Varying a minibinder against a DUF5615 domain-containing protein

The target is a DUF5615 domain-containing protein, and the sequence used here may be just one domain of it. The site spans several helices, a strand and nearby loops, and mixes charged side chains with nonpolar ones.

Target sequence: MRFLADVGVSMRTVLALRREGHDAMHLREEGLQRLPDDRILEKARREGRIVLTFDLDFGDLLAIGLSDSPSVIVFRLQNETPASVIPKLMSVIGERKEELDSGALVVVEDARYRLRRLPIKESETDR

Starting minibinder, 81 residues: SPDEEGYQELNPRVVLYIALKYVKEDPEEAFAQLKQAYKELLQMEGFTAQMLREMAAEFGLSALVAEVEAELVAEGIDPDQ

In silico complex, binder last:
């Protein structure tokens, strides 16, 4: 699978994805650490990458545009360290590959996740 | 909750397996990583401390688990509750 990590996501998470055979890139590796959220979405869509982020605003941006891509995984975790993120991320991408390849918004919580197929409505992004 | 559409529970056995794999790959951070994973797994339905002990033994991590459990107990966290 192909991923684009937002600057809030640890480079250790990107390296873990690479060790599992995924094509993962971090915005900082391309010198794009200041890229605005809408431009991050455009880049990810153009490159066929799933966005990884802690920023819930990506869900709102997808809903406003009625966008069918890119897929976005948002982490809503009490602990944002790689030790918390990596096991949950790998579990979700292993289970939901087809939905993530087709366009989905996933919100990952401490013990569960919510998946909604794109496009979504703005009223659905606040949950 | 069966009444919340779109939500799926994380599978604690899968999360645990992945956590132990990455704990084993990073010896310098192994204690901190296992402790964090243990605390989070304790909040998941279907997880038991026995599940963790059995799987960690397969990874050769039983001594590390005992150290983490001792620290959790010292912090007032009972892994068997």
């Amino acid at each position: 699978m192909r991923f684009l990590a937002d600057v809030g996501v640890s480079m250790r998470t990107v390296l873990a994805l690479r060790r599992e055979g995924h094509d993962a890139m971090h915005l900082r590796e391309e010198g794009l650490q200041r890229l605005p959220d809408d431009r991050i979405l455009e880049k990810a869509r153009r490159e066929g990458r799933i966005v990884l982020t802690f920023d819930l605003d990506f869900g709102d941006l997808l809903a406003i545009g009625l966008s069918d891509s890119p897929s976005v995984i948002v982490f809503r975790l009490q602990n944002e360290t790689p030790a918390s993120v990596i096991p949950k991320l790998m579990s979700v991408i292993g289970e939901r590959k087809e939905e993530l390849d087709s366009g989905a918004l996933v919100v990952v919580e401490d013990a569960r996740y919510r998946l909604r197929r794109l496009p979504i409505k703005e009223s659905e992004t606040d949950r | 909750s069966p009444d919340e559409e779109g939500y799926q529970e994380l599978n604690p056995r899968v999360v645990l397996y992945i956590a132990l794999k990455y704990v084993k790959e990073d010896p310098e951070e192994a204690f901190a990583q296992l402790k964090q994973a243990y605390k989070e797994l304790l909040q998941m339905e279907g997880f038991t401390a026995q599940m963790l002990r059995e799987m960690a033994a397969e990874f050769g991590l039983s001594a590390l688990v005992a150290e983490v459990e001792a620290e959790l107990v010292a912090e007032g966290i009972d892994p068997d509750q």

All structures here are computer models, and all effects on binding are predicted from them rather than measured. Each trial mutates the reference, meaning the best design so far, and is compared with it.

Trial 1 makes M44N in a binder loop, where the methionine rests on target A111. The predicted verdict is strongly detrimental. No reliable bound arrangement emerges, perhaps because asparagine is too short and polar to replace a nonpolar contact.

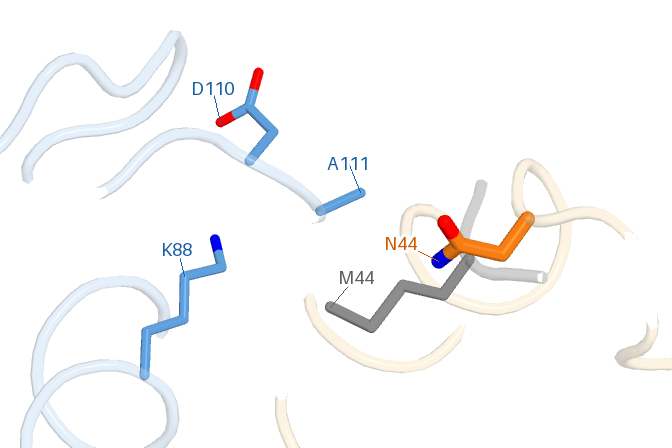
M44N is overlaid on the earlier pose, with the old side chain gray, the new one orange and target K88, D110 and A111 blue. Dashes in these pictures mark polar contacts in a single prediction; the text counts only contacts that most of the models share.

Trial 2 makes Y22L/Q33K. Y22, in the binder's first helix, lies against target A16 and I86, while Q33, in its second, meets target A83. With this pair, the modelled association seems to deteriorate sharply. The binder cannot be placed with confidence, and either the lost ring or the added charge could be responsible.

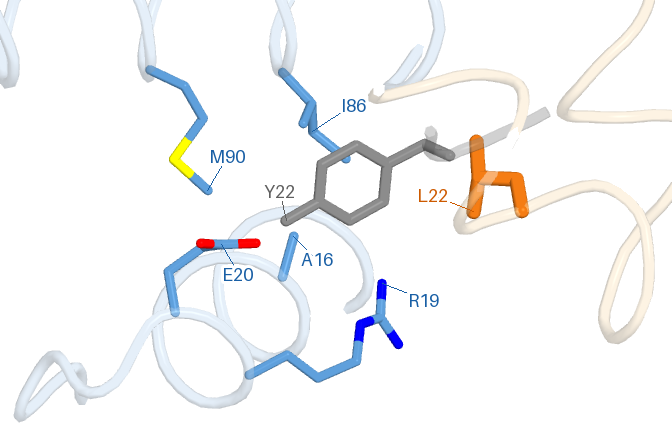
Y22L is overlaid on the earlier pose near target A16, E20 and I86.

Trial 3 makes L10W. This binder loop leucine nestles among target K88, A111, R112 and Y113, with a backbone hydrogen bond to A111. The mutation is predicted to destabilize the complex greatly. No dependable pose remains, which suggests that tryptophan is too bulky for the space.

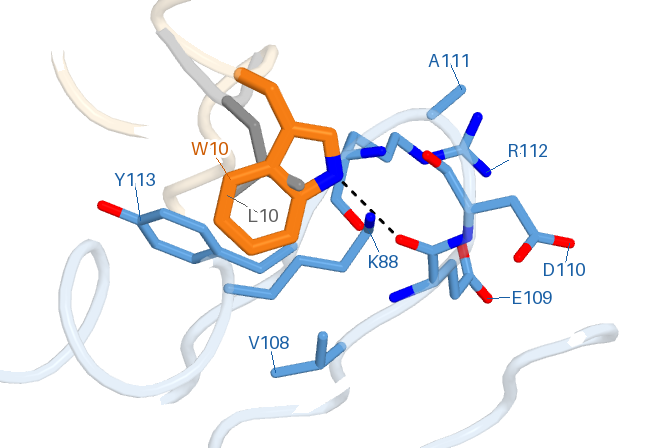
L10W is shown among target K88, A111, R112 and Y113.

Trial 4 makes E9P at a binder loop position that only grazes target A111 and R112. The computed verdict is beneficial, and the variant becomes the reference. Proline brushes the same residues and target Y113, while binder Q8 gains a hydrogen bond to target R96. Proline restricts the backbone, so it may hold the loop in a shape suited to binding.

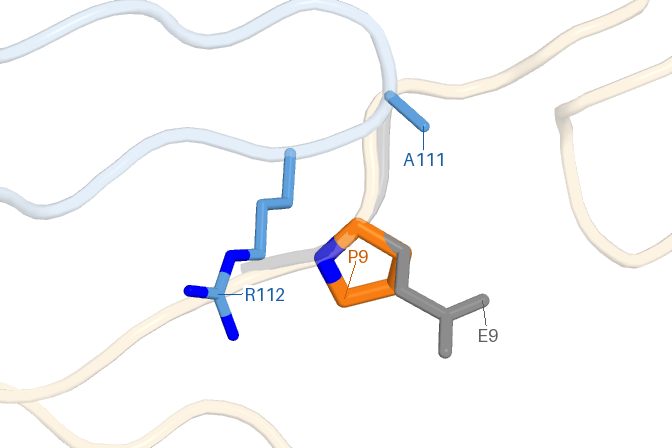
E9P is shown beside target A111 and R112.

Trial 5 makes M44Q, again replacing the binder methionine on target A111. The predicted association seems to deteriorate severely, leaving no trustworthy pose. Glutamine is close to methionine in length yet fares like asparagine, so nonpolar character probably matters here.

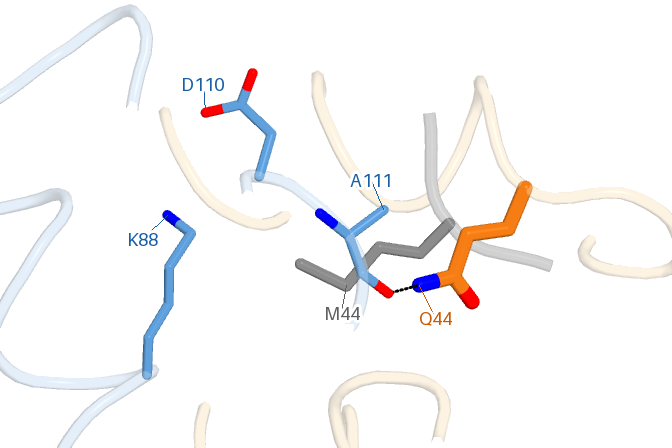
M44Q is shown near target K88, D110 and A111.

Trial 6 makes E5L in the binder's opening loop, where the glutamate has a backbone hydrogen bond with target R114. In the model, this greatly destabilizes the complex. Leucine finds no lasting partner, the binder shifts, its A19 leaves target P87, and its Y22 loses target A16 and E20. An acidic residue near R114 may help position the whole binder.

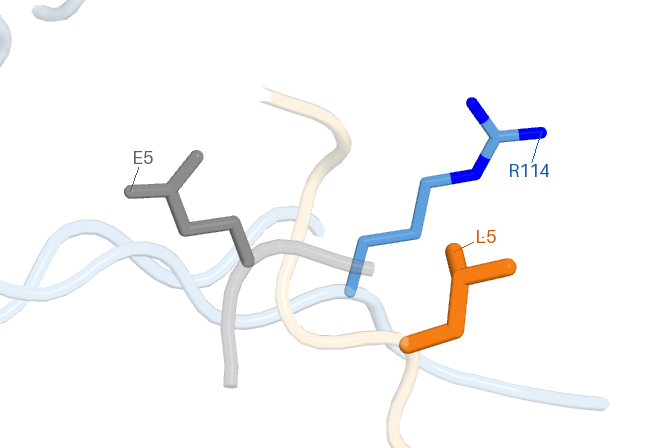
E5L is shown near target R114, with the old binder overlaid on the new pose.

Trial 7 makes Q33H, where the binder's second helix touches target A83. The predicted verdict is beneficial, and the reference takes on H33. Histidine keeps that contact, while binder Y22 trades target A16 and E20 for P82 and A83. The gain may come indirectly, through this repacking of the tyrosine.

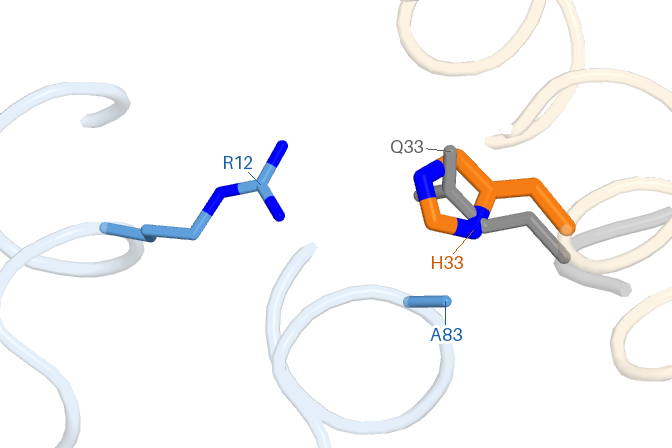
Q33H is shown with target R12 and A83.

Trial 8 makes L10E at the binder leucine lodged among target K88, A111, R112 and Y113. The computed association seems to deteriorate badly, and the binder's placement becomes uncertain. Despite the positive residues nearby, burying a charge here is probably too costly.

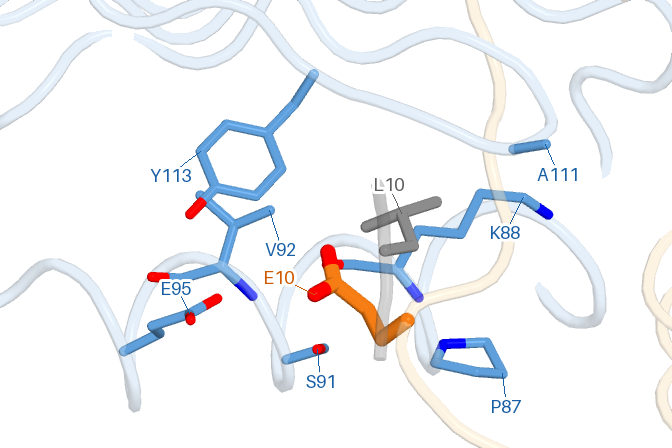
L10E is overlaid on the earlier pose near target K88, A111 and Y113.

Trial 9 makes Y7Q. This binder loop tyrosine hydrogen-bonds to target E109 and lies against it and target R112, Y113 and R114. The expected outcome is a much less stable complex. No convincing pose is found, plausibly because glutamine lacks the broad ring that arginine side chains can lie along.

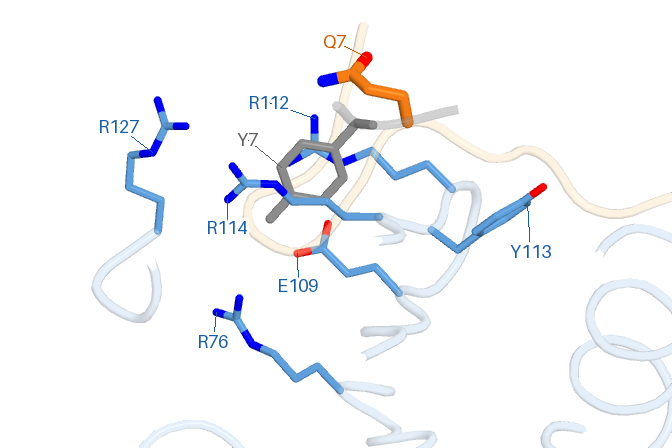
Y7Q is overlaid on the earlier pose near target E109, R112, Y113 and R114.

Trial 10 makes E25R in the binder's first helix, where the glutamate forms a salt bridge with target R19. The modelled verdict is strongly detrimental. The new arginine presses against R19, and binder Y22 moves from target P82 and A83 back to A16. Turning attraction into repulsion is the likely cause.

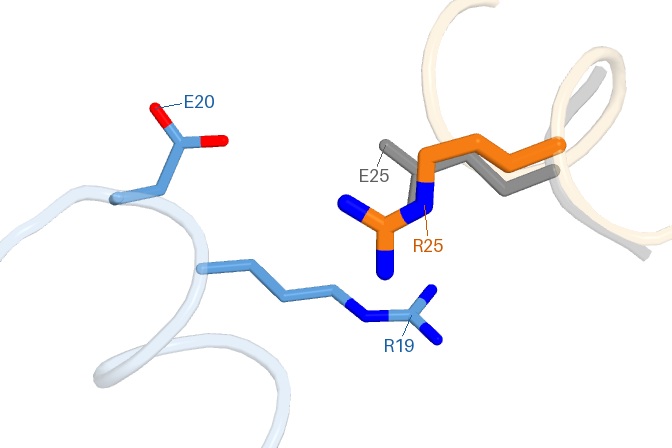
E25R is shown with target R19 and E20.

Trial 11 makes I18Y in the same helix, where isoleucine covers target P87 and M90. With I18Y, the predicted association seems to improve, and the mutation joins the reference. Tyrosine keeps both contacts, and binder V15 now settles on target P87. The larger ring may fit this nonpolar patch more fully.

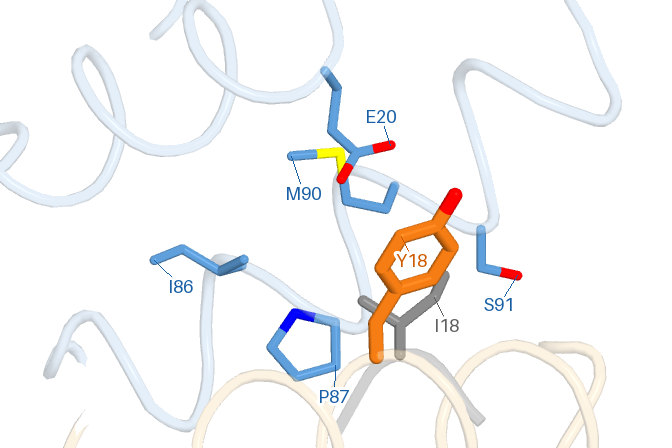
I18Y is shown with target E20, P87 and M90.

Trial 12 makes Y7E/K21D. Binder Y7 hydrogen-bonds to target E109 and leans on it, R112 and R114, while K21, in the binder's first helix, pairs with target E20. Together the mutations are predicted to destabilize the complex greatly, and no reliable pose survives. Losing the ring and setting an acid near E20 could each hurt, but their effects cannot be separated.

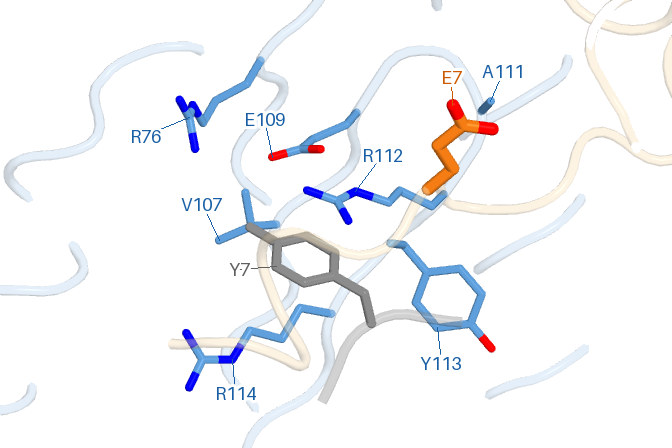
Y7E is overlaid on the earlier pose near target E109, R112 and R114.

Trial 13 makes L16A at a position in the binder's first helix with no consistent target contact. The computed verdict is inconsequential, so the reference keeps leucine. Alanine finds no partner either, which probably explains the indifference.

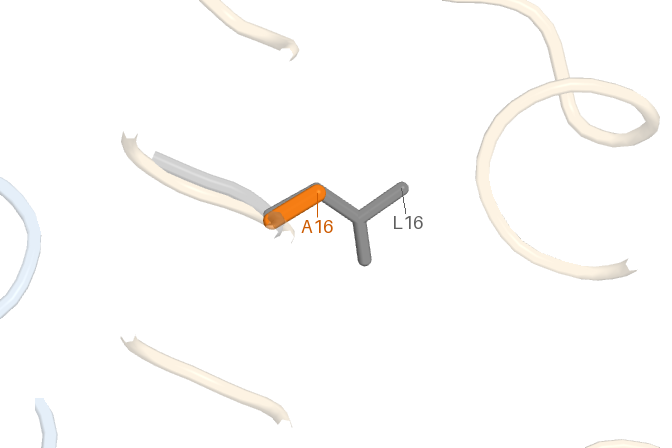
L16A is shown with no target residue close enough to draw.

Trial 14 makes D26N/H33N. Binder D26, in the loop after the first helix, forms a salt bridge with target R12, and binder H33 sits on target A83. The modelled association seems to improve, and both mutations enter the reference. Binder N33 stays on A83 and N26 only skims R12, which now pairs with binder E29. That exchange of partners may suit the arginine better, though neither mutation can be credited alone.

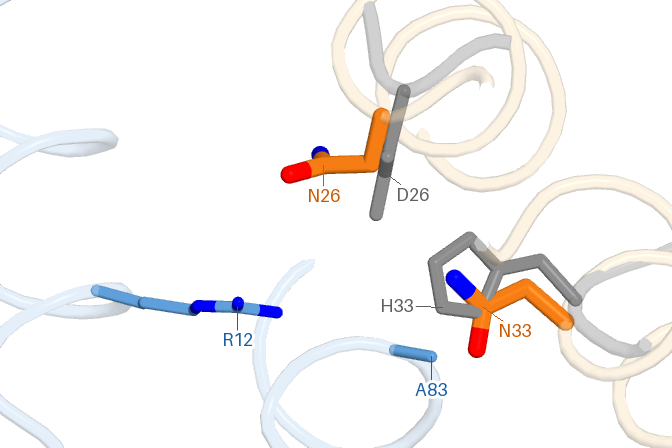
D26N/H33N is shown with target R12 and A83.

Trial 15 makes G6W/V15I. Binder G6, in the opening loop, lightly touches target Y113, R114 and L115, and V15, in the first helix, rests on target P87. The pair is predicted to destabilize the complex. Tryptophan gains packing and a backbone hydrogen bond with L115, and isoleucine reaches target K88 as well as P87. However, binder Q8 loses a hydrogen bond to target Y113, and binder A19 leaves P87. The added bulk may displace more useful contacts than it creates.

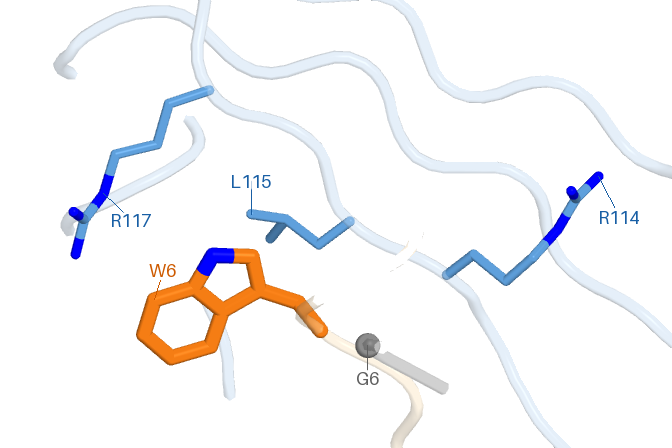
G6W is shown with target R114, L115 and R117.

Trial 16 makes L10D/Y18I. Binder L10 sits among target K88, A111, R112 and Y113, while binder Y18 covers target P87 and M90 and, in this reference, hydrogen-bonds to target E20. The predicted verdict is strongly detrimental, with no credible pose. Both probably contribute, since one puts an acid at position 10 again and the other reverses an earlier gain.

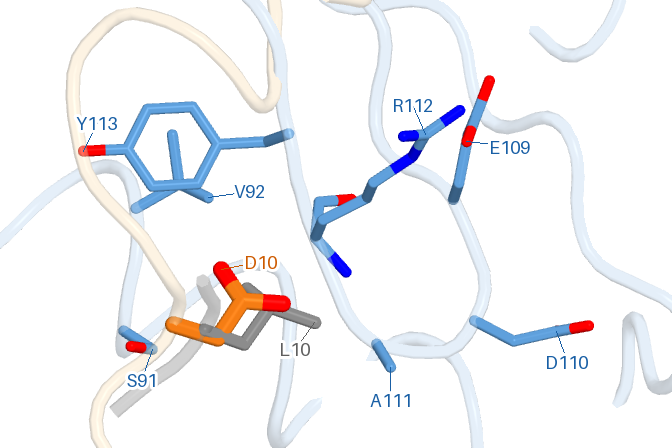
L10D is overlaid on the earlier pose near target A111, R112 and Y113.

Trial 17 makes D3Y in the binder's opening loop, where aspartate just brushes target R114. The computed association seems to hold, and the reference stays as it is. Tyrosine makes no persistent contact, and binder Q8 loses hydrogen bonds to target R96 and Y113. The contacts do not explain why those losses cost so little.

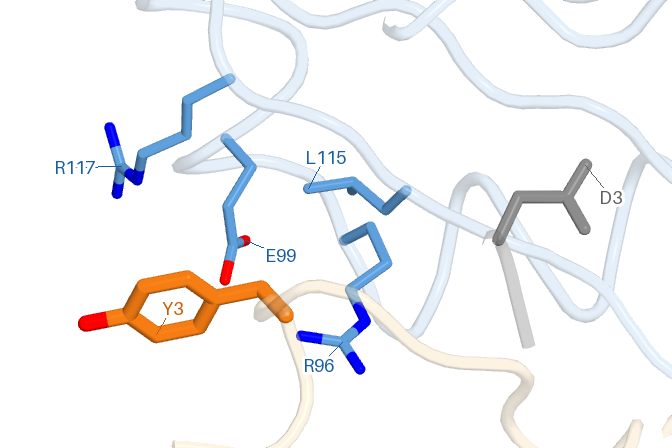
D3Y is shown near target R96, L115 and R117, with the old binder overlaid on the new pose.

Trial 18 makes N11Q at a binder loop residue in marginal contact with target S91. In the prediction, this leaves the complex essentially unchanged, and it is not kept. Glutamine grazes target S91 and E95, while binder Q8 loses a hydrogen bond to target Y113. Either amide seems acceptable at this edge of the site.

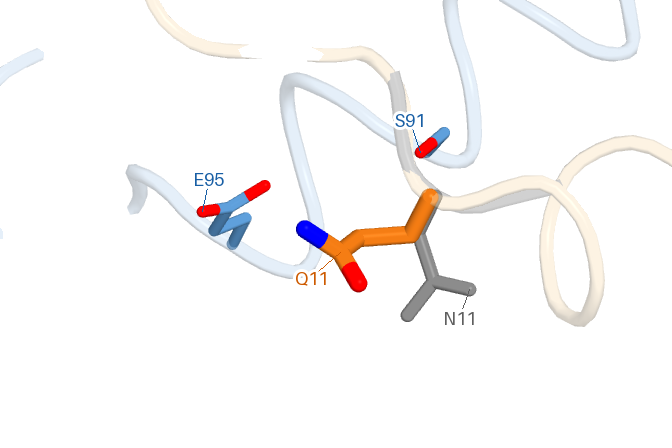
N11Q is shown with target S91 and E95.

The best design overall is the reference from trial 14. It carries E9P/I18Y/D26N/Q33N relative to the start, ranks far above it in predicted binding, and has a confidently modelled interface.

Final sequence: SPDEEGYQPLNPRVVLYYALKYVKENPEEAFANLKQAYKELLQMEGFTAQMLREMAAEFGLSALVAEVEAELVAEGIDPDQ

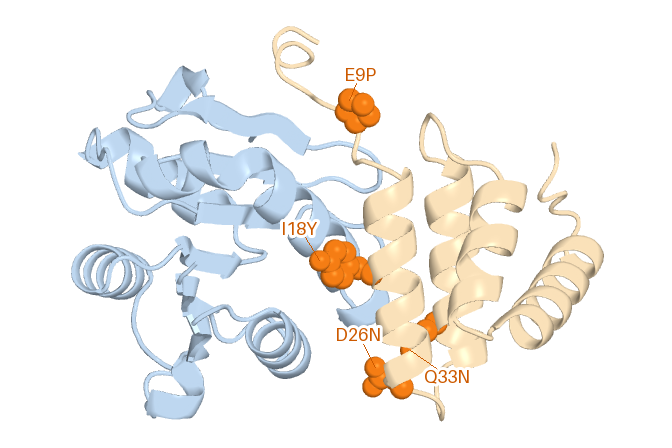
The final complex is shown with the target pale blue, the binder pale orange and the side chains that differ from the start as orange spheres.

The predictions favor a binder whose opening loop lies along target residues 111 to 114, with glutamate at binder position 5, an aromatic ring at 7, backbone pairing at 8, proline at 9 and a medium-sized nonpolar residue such as leucine at 10. Binder M44 adds a nonpolar contact on target A111. In the binder's first helix, they favor tyrosine at 18 over target P87 and M90, and an acid at 25 facing target R19.

The best model also places binder Y22 on target P82, A83 and I86, has asparagines at binder positions 26 and 33, and pairs binder K21, E29 and E40 with target E20, R12 and K88 respectively, although no trial isolates these features. Binder positions 3, 11 and 16 tolerate the mutations tried. The predictions disfavor an acid or a bulky ring at binder position 10, amides at 44, loss of the ring at 7, leucine at 5, a positive charge at 25, and the combined added bulk at 6 and 15.